The starting design is a helical minibinder of 83 residues that lies with its first two helices against a DUF5063 domain-containing protein from Metabacillus.

Target sequence: MKAGYLEKMYVKEAEAFLNKASEYCHLIENFSVFSESDKVINLLKTISSLYAAALTLPESNLAEEEITALDFALPDINLGDMANYWALFDPYTYEEPVACSLNDDLQDIYRDVKEGILLFQNYRKSEATWHWKFTFESHWGQHALQAMRVLHGAVGAER

Starting binder sequence: MRSREEKLRFLKLYLENLDQKYERNRGSEGLGERIERDGREFRRVAERMLERGEISRADYEKALEIEDELAEKYRERYERDRR

The two are predicted to dock like this:
Amino acid sequence: MKAGYLEKMYVKEAEAFLNKASEYCHLIENFSVFSESDKVINLLKTISSLYAAALTLPESNLAEEEITALDFALPDINLGDMANYWALFDPYTYEEPVACSLNDDLQDIYRDVKEGILLFQNYRKSEATWHWKFTFESHWGQHALQAMRVLHGAVGAER
Amino acid sequence: MRSREEKLRFLKLYLENLDQKYERNRGSEGLGERIERDGREFRRVAERMLERGEISRADYEKALEIEDELAEKYRERYERDRR
């Protein structure tokens, strides 16, 4: 029967995302090693690649086993004054801008993405794929867009 | 039906992640603003699910109730810690 080895059904797209997720998480985990100018460019490159990979994630069935939030260390990120900005969450509704943090955006992306990496590495590939796609659509995808908008401006300001 | 179950599991996970995030940042400057920002974002996610028919009105109201209790839990602790 074609469904006997379900974990094999998520090979190319899920592995492509895993590679980009690992690159992002590595950058965040080693953030202090990079120069300030390299941080902005590397963040922008890595987040955009991660976003693009998320768009190609396959649909996946939620596993029978409940997914609960994992507790793991979040890297310390401090981008100083550049981190604080204002944003609108809904471009189609007039509302007051909301105070946001690039440091917070990067940690939110890291948490959602890393949680899926841990599931994937623990042979729960279907659950990892579900987690990445659902959290992309409802949480970290928006944070990624906001982060890229701010990072783009930071590159332009240096010129 | 299956889509509804998946959406509810996502909302549950979202709230658990907020709880852990707030616990890790107890006593930090700006936690109050973070609670307000993240709560607003959560409410918009749930509202969109309701508008799309992905969850029921009862599901939506329960999710907002839990988020409100979570936000109040950490807002009260934050105010006491600043004294």
């Amino acid at each position: 029967m074609k469904a006997g080895y379900l974990e094999k059904m998520y090979v190319k797209e899920a592995e492509a995302f895993l590679n980009k997720a690992s690159e992002y998480c590595h950058l965040i985990e080693n953030f202090s090693v990079f120069s300030e100018s390299d941080k902005v460019i590397n963040l922008l490159k890595t987040i955009s690649s991660l976003y693009a990979a998320a768009l190609t994630l396959p649909e996946s069935n939620l596993a029978e086993e409940e997914i609960t939030a994992l507790d793991f260390a979040l890297p310390d990120i401090n981008l100083g004054d550049m981190a604080n900005y204002w944003a609108l969450f809904d471009p189609y509704t007039y509302e007051e801008p909301v105070a946001c943090s690039l440091n917070d955006d990067l940690q939110d992306i890291y948490r959602d993405v890393k949680e899926g990496i841990l599931l994937f590495q623990n042979y729960r590939k279907s659950e990892a794929t579900w987690h990445w796609k659902f959290t992309f659509e409802s949480h970290w995808g928006q944070h990624a867009l906001q982060a890229m908008r701010v990072l783009h401006g930071a590159v332009g300001a240096e010129r | 039906m299956r889509s509804r179950e998946e959406k509810l599991r996502f909302l549950k996970l979202y709230l658990e992640n907020l709880d852990q995030k707030y616990e890790r940042n107890r006593g930090s400057e700006g936690l109050g603003e973070r609670i307000e920002r993240d709560g607003r974002e959560f409410r918009r996610v749930a509202e969109r699910m309701l508008e799309r028919g992905e969850i029921s009105r009862a599901d939506y109201e329960k999710a907002l109730e839990i988020e409100d209790e979570l936000a109040e839990k950490y807002r009260e602790r934050y105010e006491r810690d600043r004294r």

Helix 1 of the binder runs from the target's L62, W130 and F134 toward its R111 and L74. Helix 2 faces the target's acidic D104 and D108 and reaches F89. All structures here are models, and every ranking is a prediction of binding that no experiment has tested.

The first mutant is R9N+K12R, both in helix 1. The binder's R9 rests on target L62 and hydrogen-bonds to the backbone of A63, while its K12 forms a salt bridge with target E66. The mutant ranks lower than the start. It has no reliable pose, though asparagine may be too short to do the arginine's work.

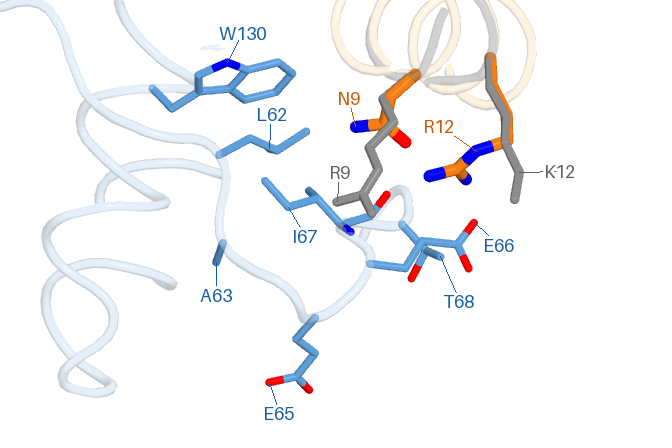
R9N+K12R near target L62, A63 and E66, with old side chains gray, new ones orange and target residues blue. In every panel, a dashed line is a polar contact in that particular model; only those that persist from model to model count as bonds in the text.

F10I+K12R repeats the replacement facing target E66 and alters the binder's F10, which lies against target F134, T135 and S138. This also ranks lower, with its placement uncertain. Isoleucine may cover the patch less well than a flat ring, but the shared K12R could contribute to both results.

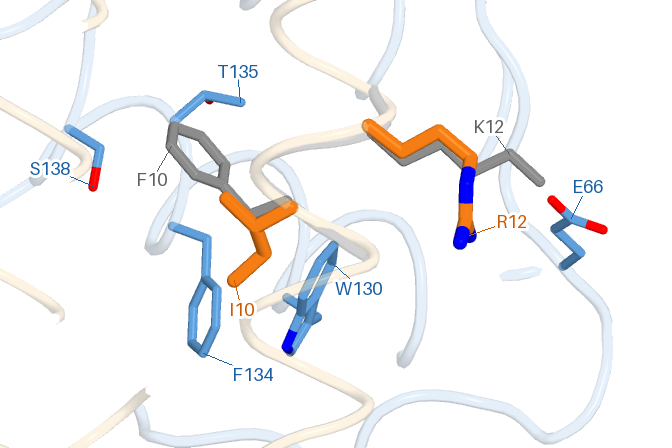
F10I+K12R with target E66, F134, T135 and S138.

In R2I+R24Y, the binder's R2 has no steady partner, while its R24 touches target L74 close to the like-charged R111. The pair ranks below the start. The model cannot place it with confidence, leaving the cause open.

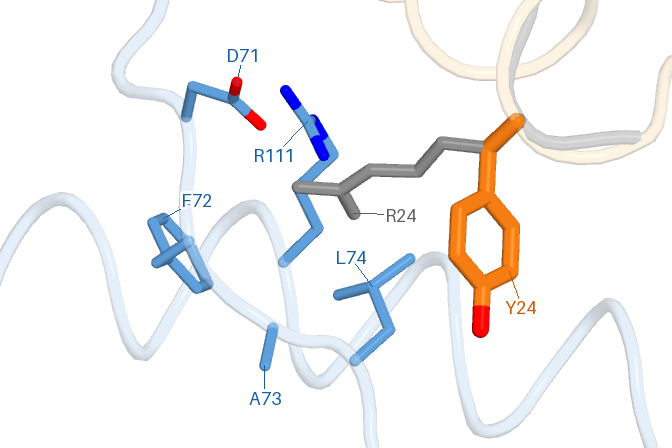
R24Y beside target D71, L74 and R111.

N17Y+R44Y puts a tyrosine on each helix. The binder's N17 hydrogen-bonds to target R111, and its R44 touches target F89 and pairs with E95. The mutant ranks far higher and becomes the best design so far. In a shifted pose, Y17 nestles against target I67, D112, T135 and H139 and hydrogen-bonds to D112, while Y44 covers target F89, D90 and P91. Burying broad rings probably outweighs the lost polar links, although the gain cannot be divided between them.

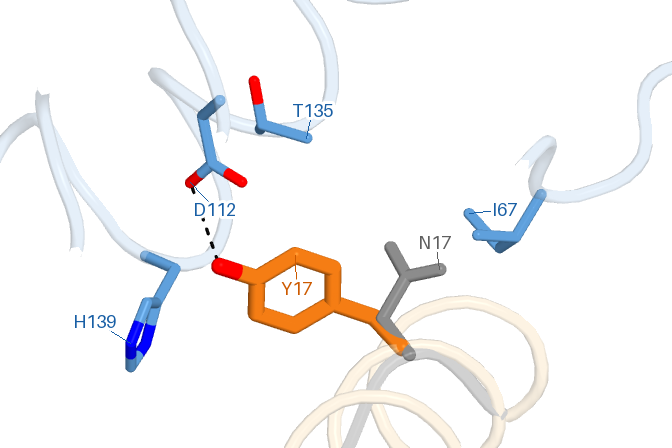
N17Y among target I67, D112, T135 and H139.

L18H+Y44M changes the binder's L18, which only grazes target H139, and its new ring on target F89, D90 and P91. It ranks far lower than the best design so far. The pose moves, H18 finds no steady partner, and M44 keeps only F89. A flexible chain may be a poor substitute for the ring, and histidine may also disturb the binder's own packing.

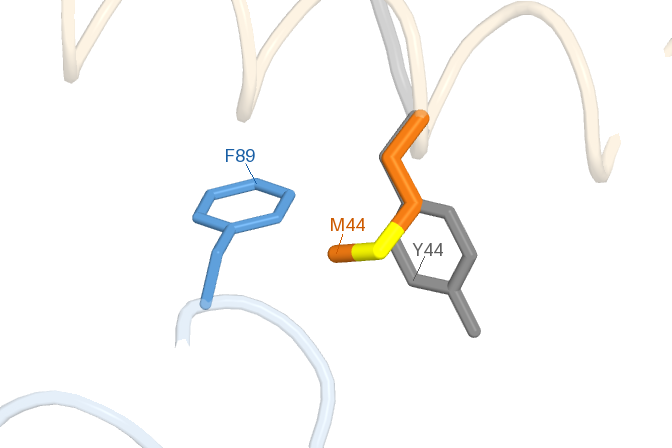
Y44M next to target F89.

L13N+Y17S makes helix 1 more polar. The binder's L13 sits among target L62, I67, W130 and F134, and its Y17 bonds to target D112. The ranking falls steeply. With the binder repositioned, N13 merely brushes the target and S17 touches target R111. Small polar groups probably cannot fill the spaces that leucine and tyrosine occupy.

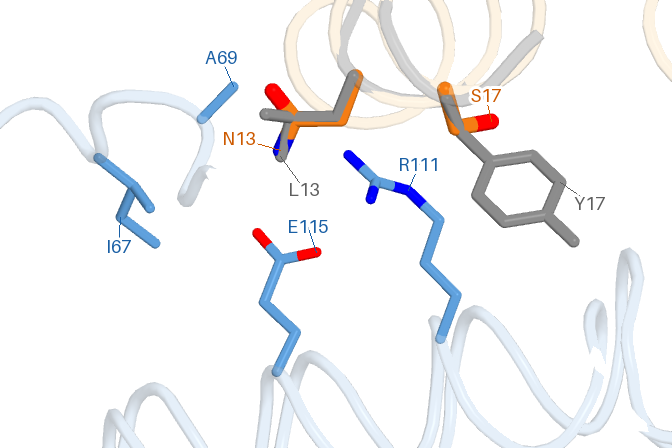
L13N+Y17S with target I67, A69, R111 and E115.

N25F+E33R replaces a binder residue on each helix, neither in steady contact with the target. This mutant ranks higher and is carried forward, with both tyrosines, as the best design so far. F25 lies on target L74 and R111, while R33 touches target S101 and forms a salt bridge with D104. The binder's R24 also gains a salt bridge to target D71. Added nonpolar contact and a charge reversal beside an acidic surface could both help.

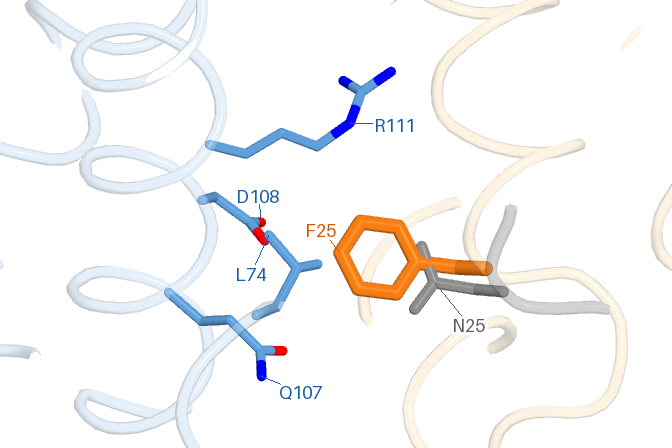
N25F facing target L74, Q107, D108 and R111.

F10Q+L13E concerns the binder's F10, now against target L62, F134, E137 and S138, and its L13, in the adjoining hydrophobic cluster. The result ranks far lower. Q10 scarcely reaches target F134, and E13 retains W130 and F134 but loses L62 and I67. Pressing a carboxylate against aromatic rings is probably costly, as is giving up the phenylalanine.

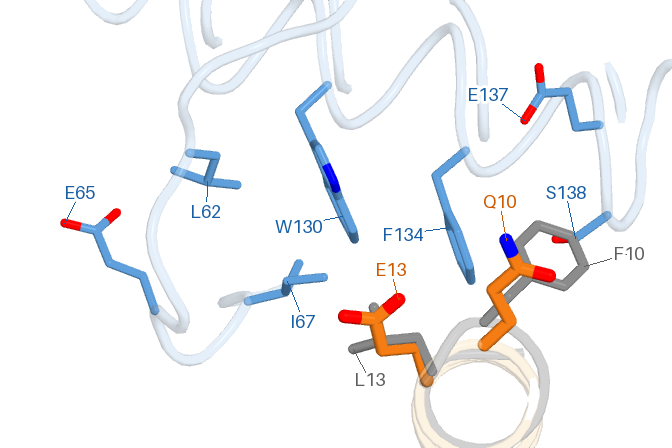
F10Q+L13E with target L62, I67, W130 and F134.

Y14F+G30S removes the hydroxyl from the binder's Y14, which touches target S138 and bonds to its backbone, and enlarges its G30, at the fringe of target D104. The ranking is essentially unchanged, so neither replacement is kept. F14 still rests on S138 and S30 remains peripheral, suggesting that the hydrogen bond is dispensable.

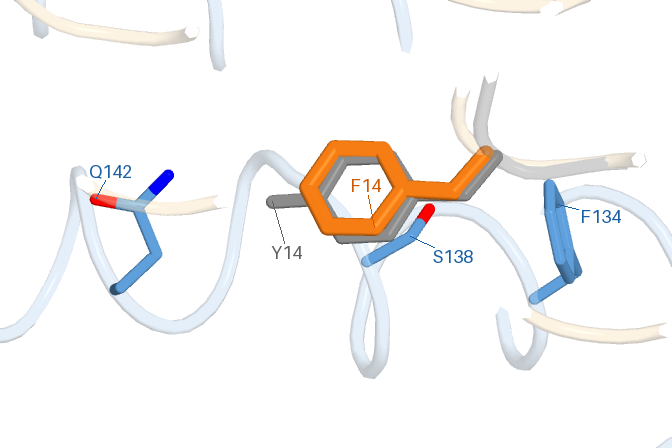
Y14F beside target F134, S138 and Q142.

R34K+R37T exchanges two arginines in helix 2. The binder's R34 bridges target D104 and D108 and bonds to Q107, while its R37 touches target F89 and bonds to H143 and Q146. The mutant ranks about level with the best design so far, which stays. K34 preserves the salt bridges and T37 still touches F89. Positive charge at 34 seems to matter more than the lost hydrogen bonds.

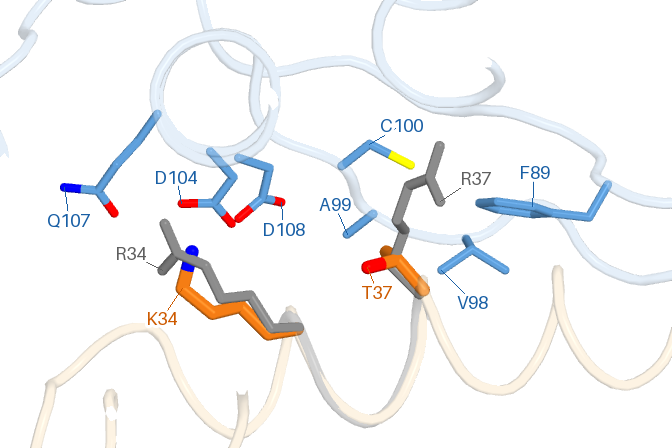
R34K+R37T with target F89, D104, Q107 and D108.

In R24K+Y44H, the binder's R24 engages target D71, L74, R111 and the backbone of F72, and its Y44 spans target F89, D90 and P91. This combination ranks lower. K24 keeps those partners except R111, whereas H44 bonds to target E95 and holds only F89 from the former patch. The smaller, more polar ring is a plausible cause, though the lysine may contribute.

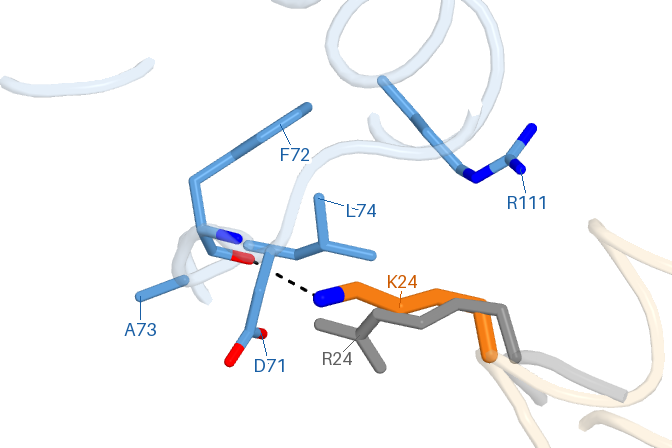
R24K near target D71, F72, L74 and R111.

Y17Q+R34H alters the binder's Y17, now hydrogen-bonded to target D112 and H139, and its R34, paired with target D104 and D108. It ranks much lower. The pose shifts, Q17 bonds to target E115 instead, and H34 keeps only D104, without a salt bridge. Glutamine lacks the ring and histidine is mostly neutral, so both sites probably suffer.

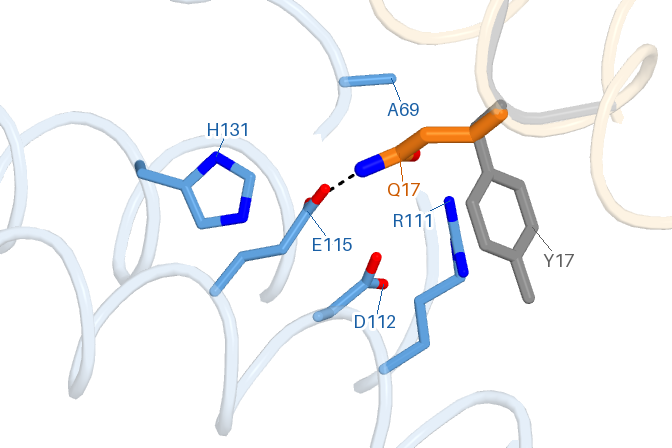
Y17Q with target R111, D112 and E115.

F10Q+R34L puts a polar group where the binder's F10 meets target L62 and F134, and a nonpolar one where its R34 meets the target's aspartates. The mutant ranks far below the best design so far. No dependable pose emerges, but each replacement appears mismatched to the surface it would face.

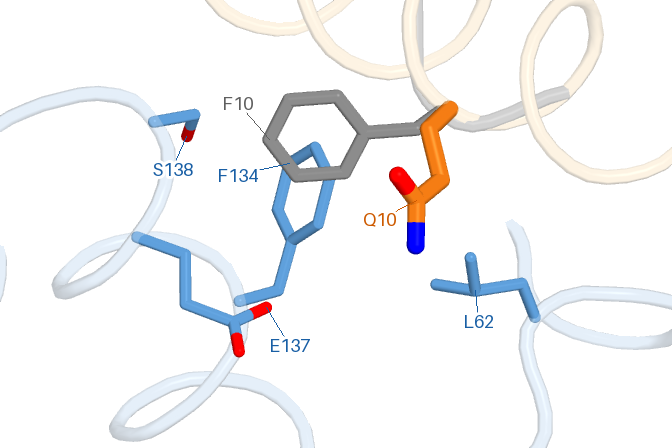
F10Q near target L62, F134, E137 and S138.

E6V+Y44F changes the binder's E6, barely in reach of target L62, and strips the hydroxyl from its Y44, over target F89, D90 and P91. A large drop in rank follows. V6 touches target W130 in a shifted pose, the binder's F10 and L13 lose target L62, and F44 keeps only F89. Valine may draw helix 1 out of position, although this pair alone cannot show that.

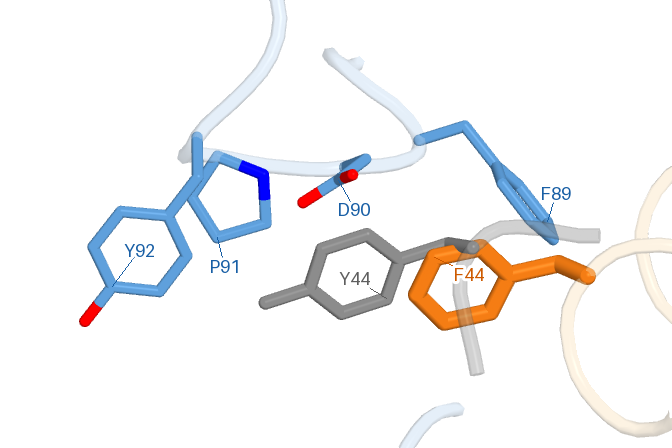
Y44F with target F89, D90, P91 and Y92.

R40M+Y44F tries that phenylalanine with a different partner. The binder's R40 lies along target F89 and V98, pairs with E95 and bonds to the backbone of E96. The ranking hardly moves, and the best design so far is retained. M40 keeps the nonpolar contacts, while F44 covers target F89, D90, P91 and Y92. Neither the hydroxyl nor the salt bridge seems essential, which points to E6V as the likelier cause of the preceding drop.

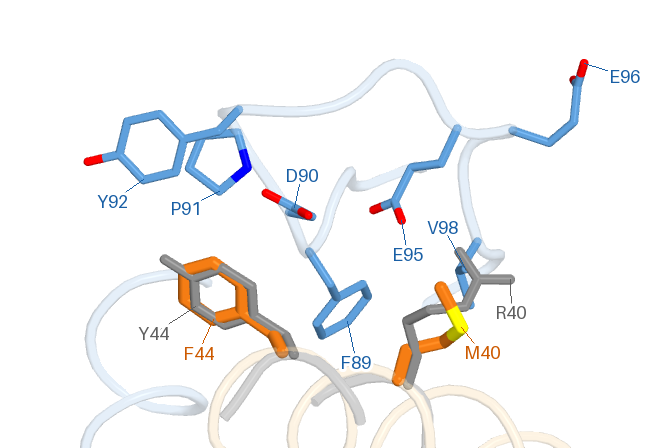
R40M+Y44F against target F89, P91, Y92 and V98.

F10W+R40E enlarges the binder's ring beside target L62 and F134 and reverses the charge that pairs with target E95. It ranks far lower, and no pose can be trusted. Tryptophan may be too bulky, and glutamate may be repelled by E95, but the two effects cannot be separated.

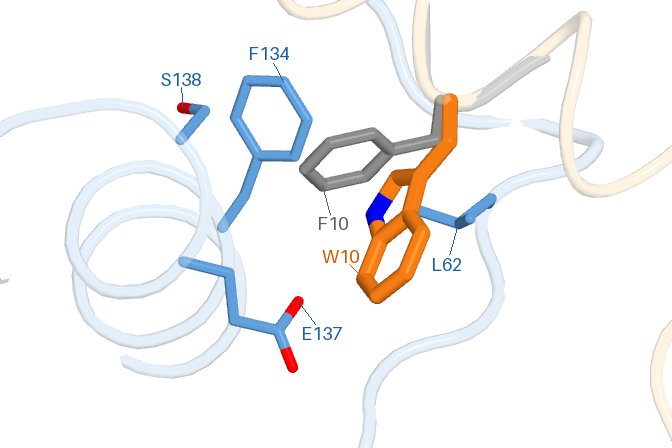
F10W beside target L62, F134, E137 and S138.

Q20E+F25E adds acids where the binder's Q20 touches target A69 and its F25 touches target L74 and R111. This mutant ranks lower. E20 stays on A69, while E25 forms a salt bridge with R111 but loses L74 and approaches the target's negative D108. The binder's R24 also loses its bridge to target D71. The new ion pair apparently fails to repay these costs.

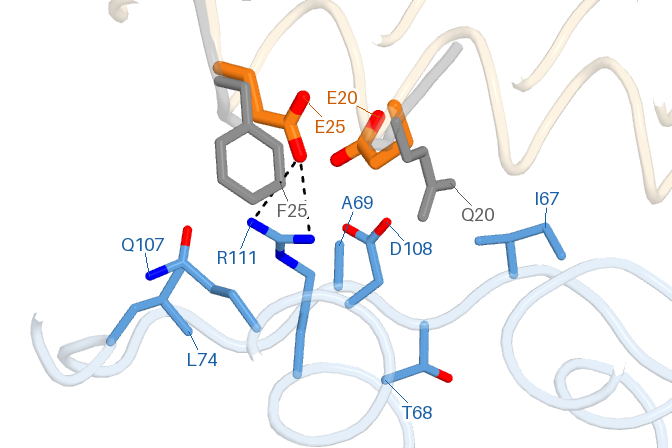
Q20E+F25E with target A69, L74, D108 and R111.

D38G+E41A trims two acids from helix 2. The binder's D38 bonds to target H143 while sitting near the like-charged D108, and its E41 rests on target F89 and Q142. The pair ranks lower. G38 only skims target H139, A41 keeps F89 alone, and the binder's Y44 loses F89. Lost contacts, and perhaps a helix loosened by glycine, seem to outweigh any relief from repulsion.

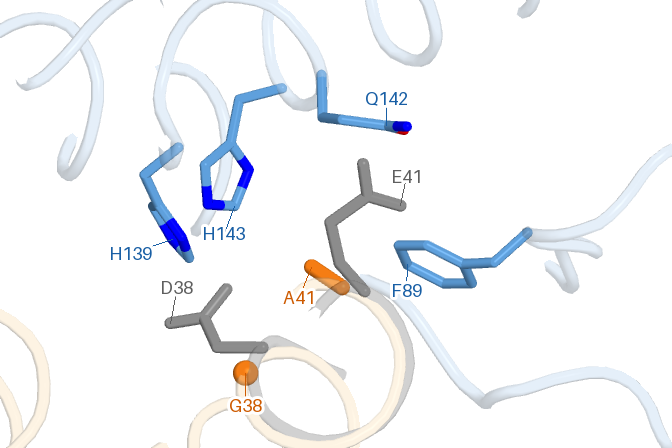
D38G+E41A near target F89, H139, Q142 and H143.

The best design overall carries N17Y+N25F+E33R+R44Y. It ranks far higher than the start, and its interface is predicted with confidence.

Final binder sequence: MRSREEKLRFLKLYLEYLDQKYERFRGSEGLGRRIERDGREFRYVAERMLERGEISRADYEKALEIEDELAEKYRERYERDRR

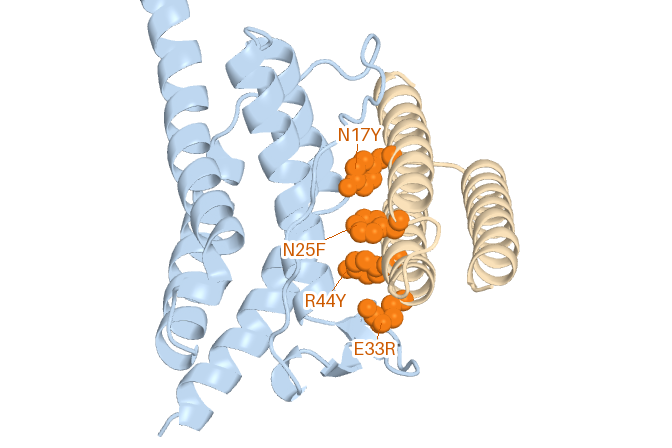
The final complex, with the target pale blue, the binder pale orange and the side chains that differ from the start as orange spheres.

For this target, the predictions favor nonpolar anchors spread along both helices, though paired replacements make each position's role an inference. On helix 1, these are phenylalanine at binder position 10 and leucine at 13 against the target's L62 and F134 patch, tyrosine at 17 reaching target D112 and H139, and phenylalanine at 25 over target L74. On helix 2, they favor tyrosine or phenylalanine at 44 against target F89 and P91. The target's D104 and D108 call for positive charge, with arginine at binder position 33 and arginine or lysine at 34. The binder's hydrogen bonds from 14 and 37 and its salt bridge from 40 appear optional.

The models argue against small or polar substitutes for the anchors, loss of charge at binder position 34, new acids at 25 or 40, and trimming 38 and 41 together. Isoleucine or tryptophan at 10 and valine at 6 also appear only in designs that rank lower, so added hydrophobicity is favored only where it fits the target's surface.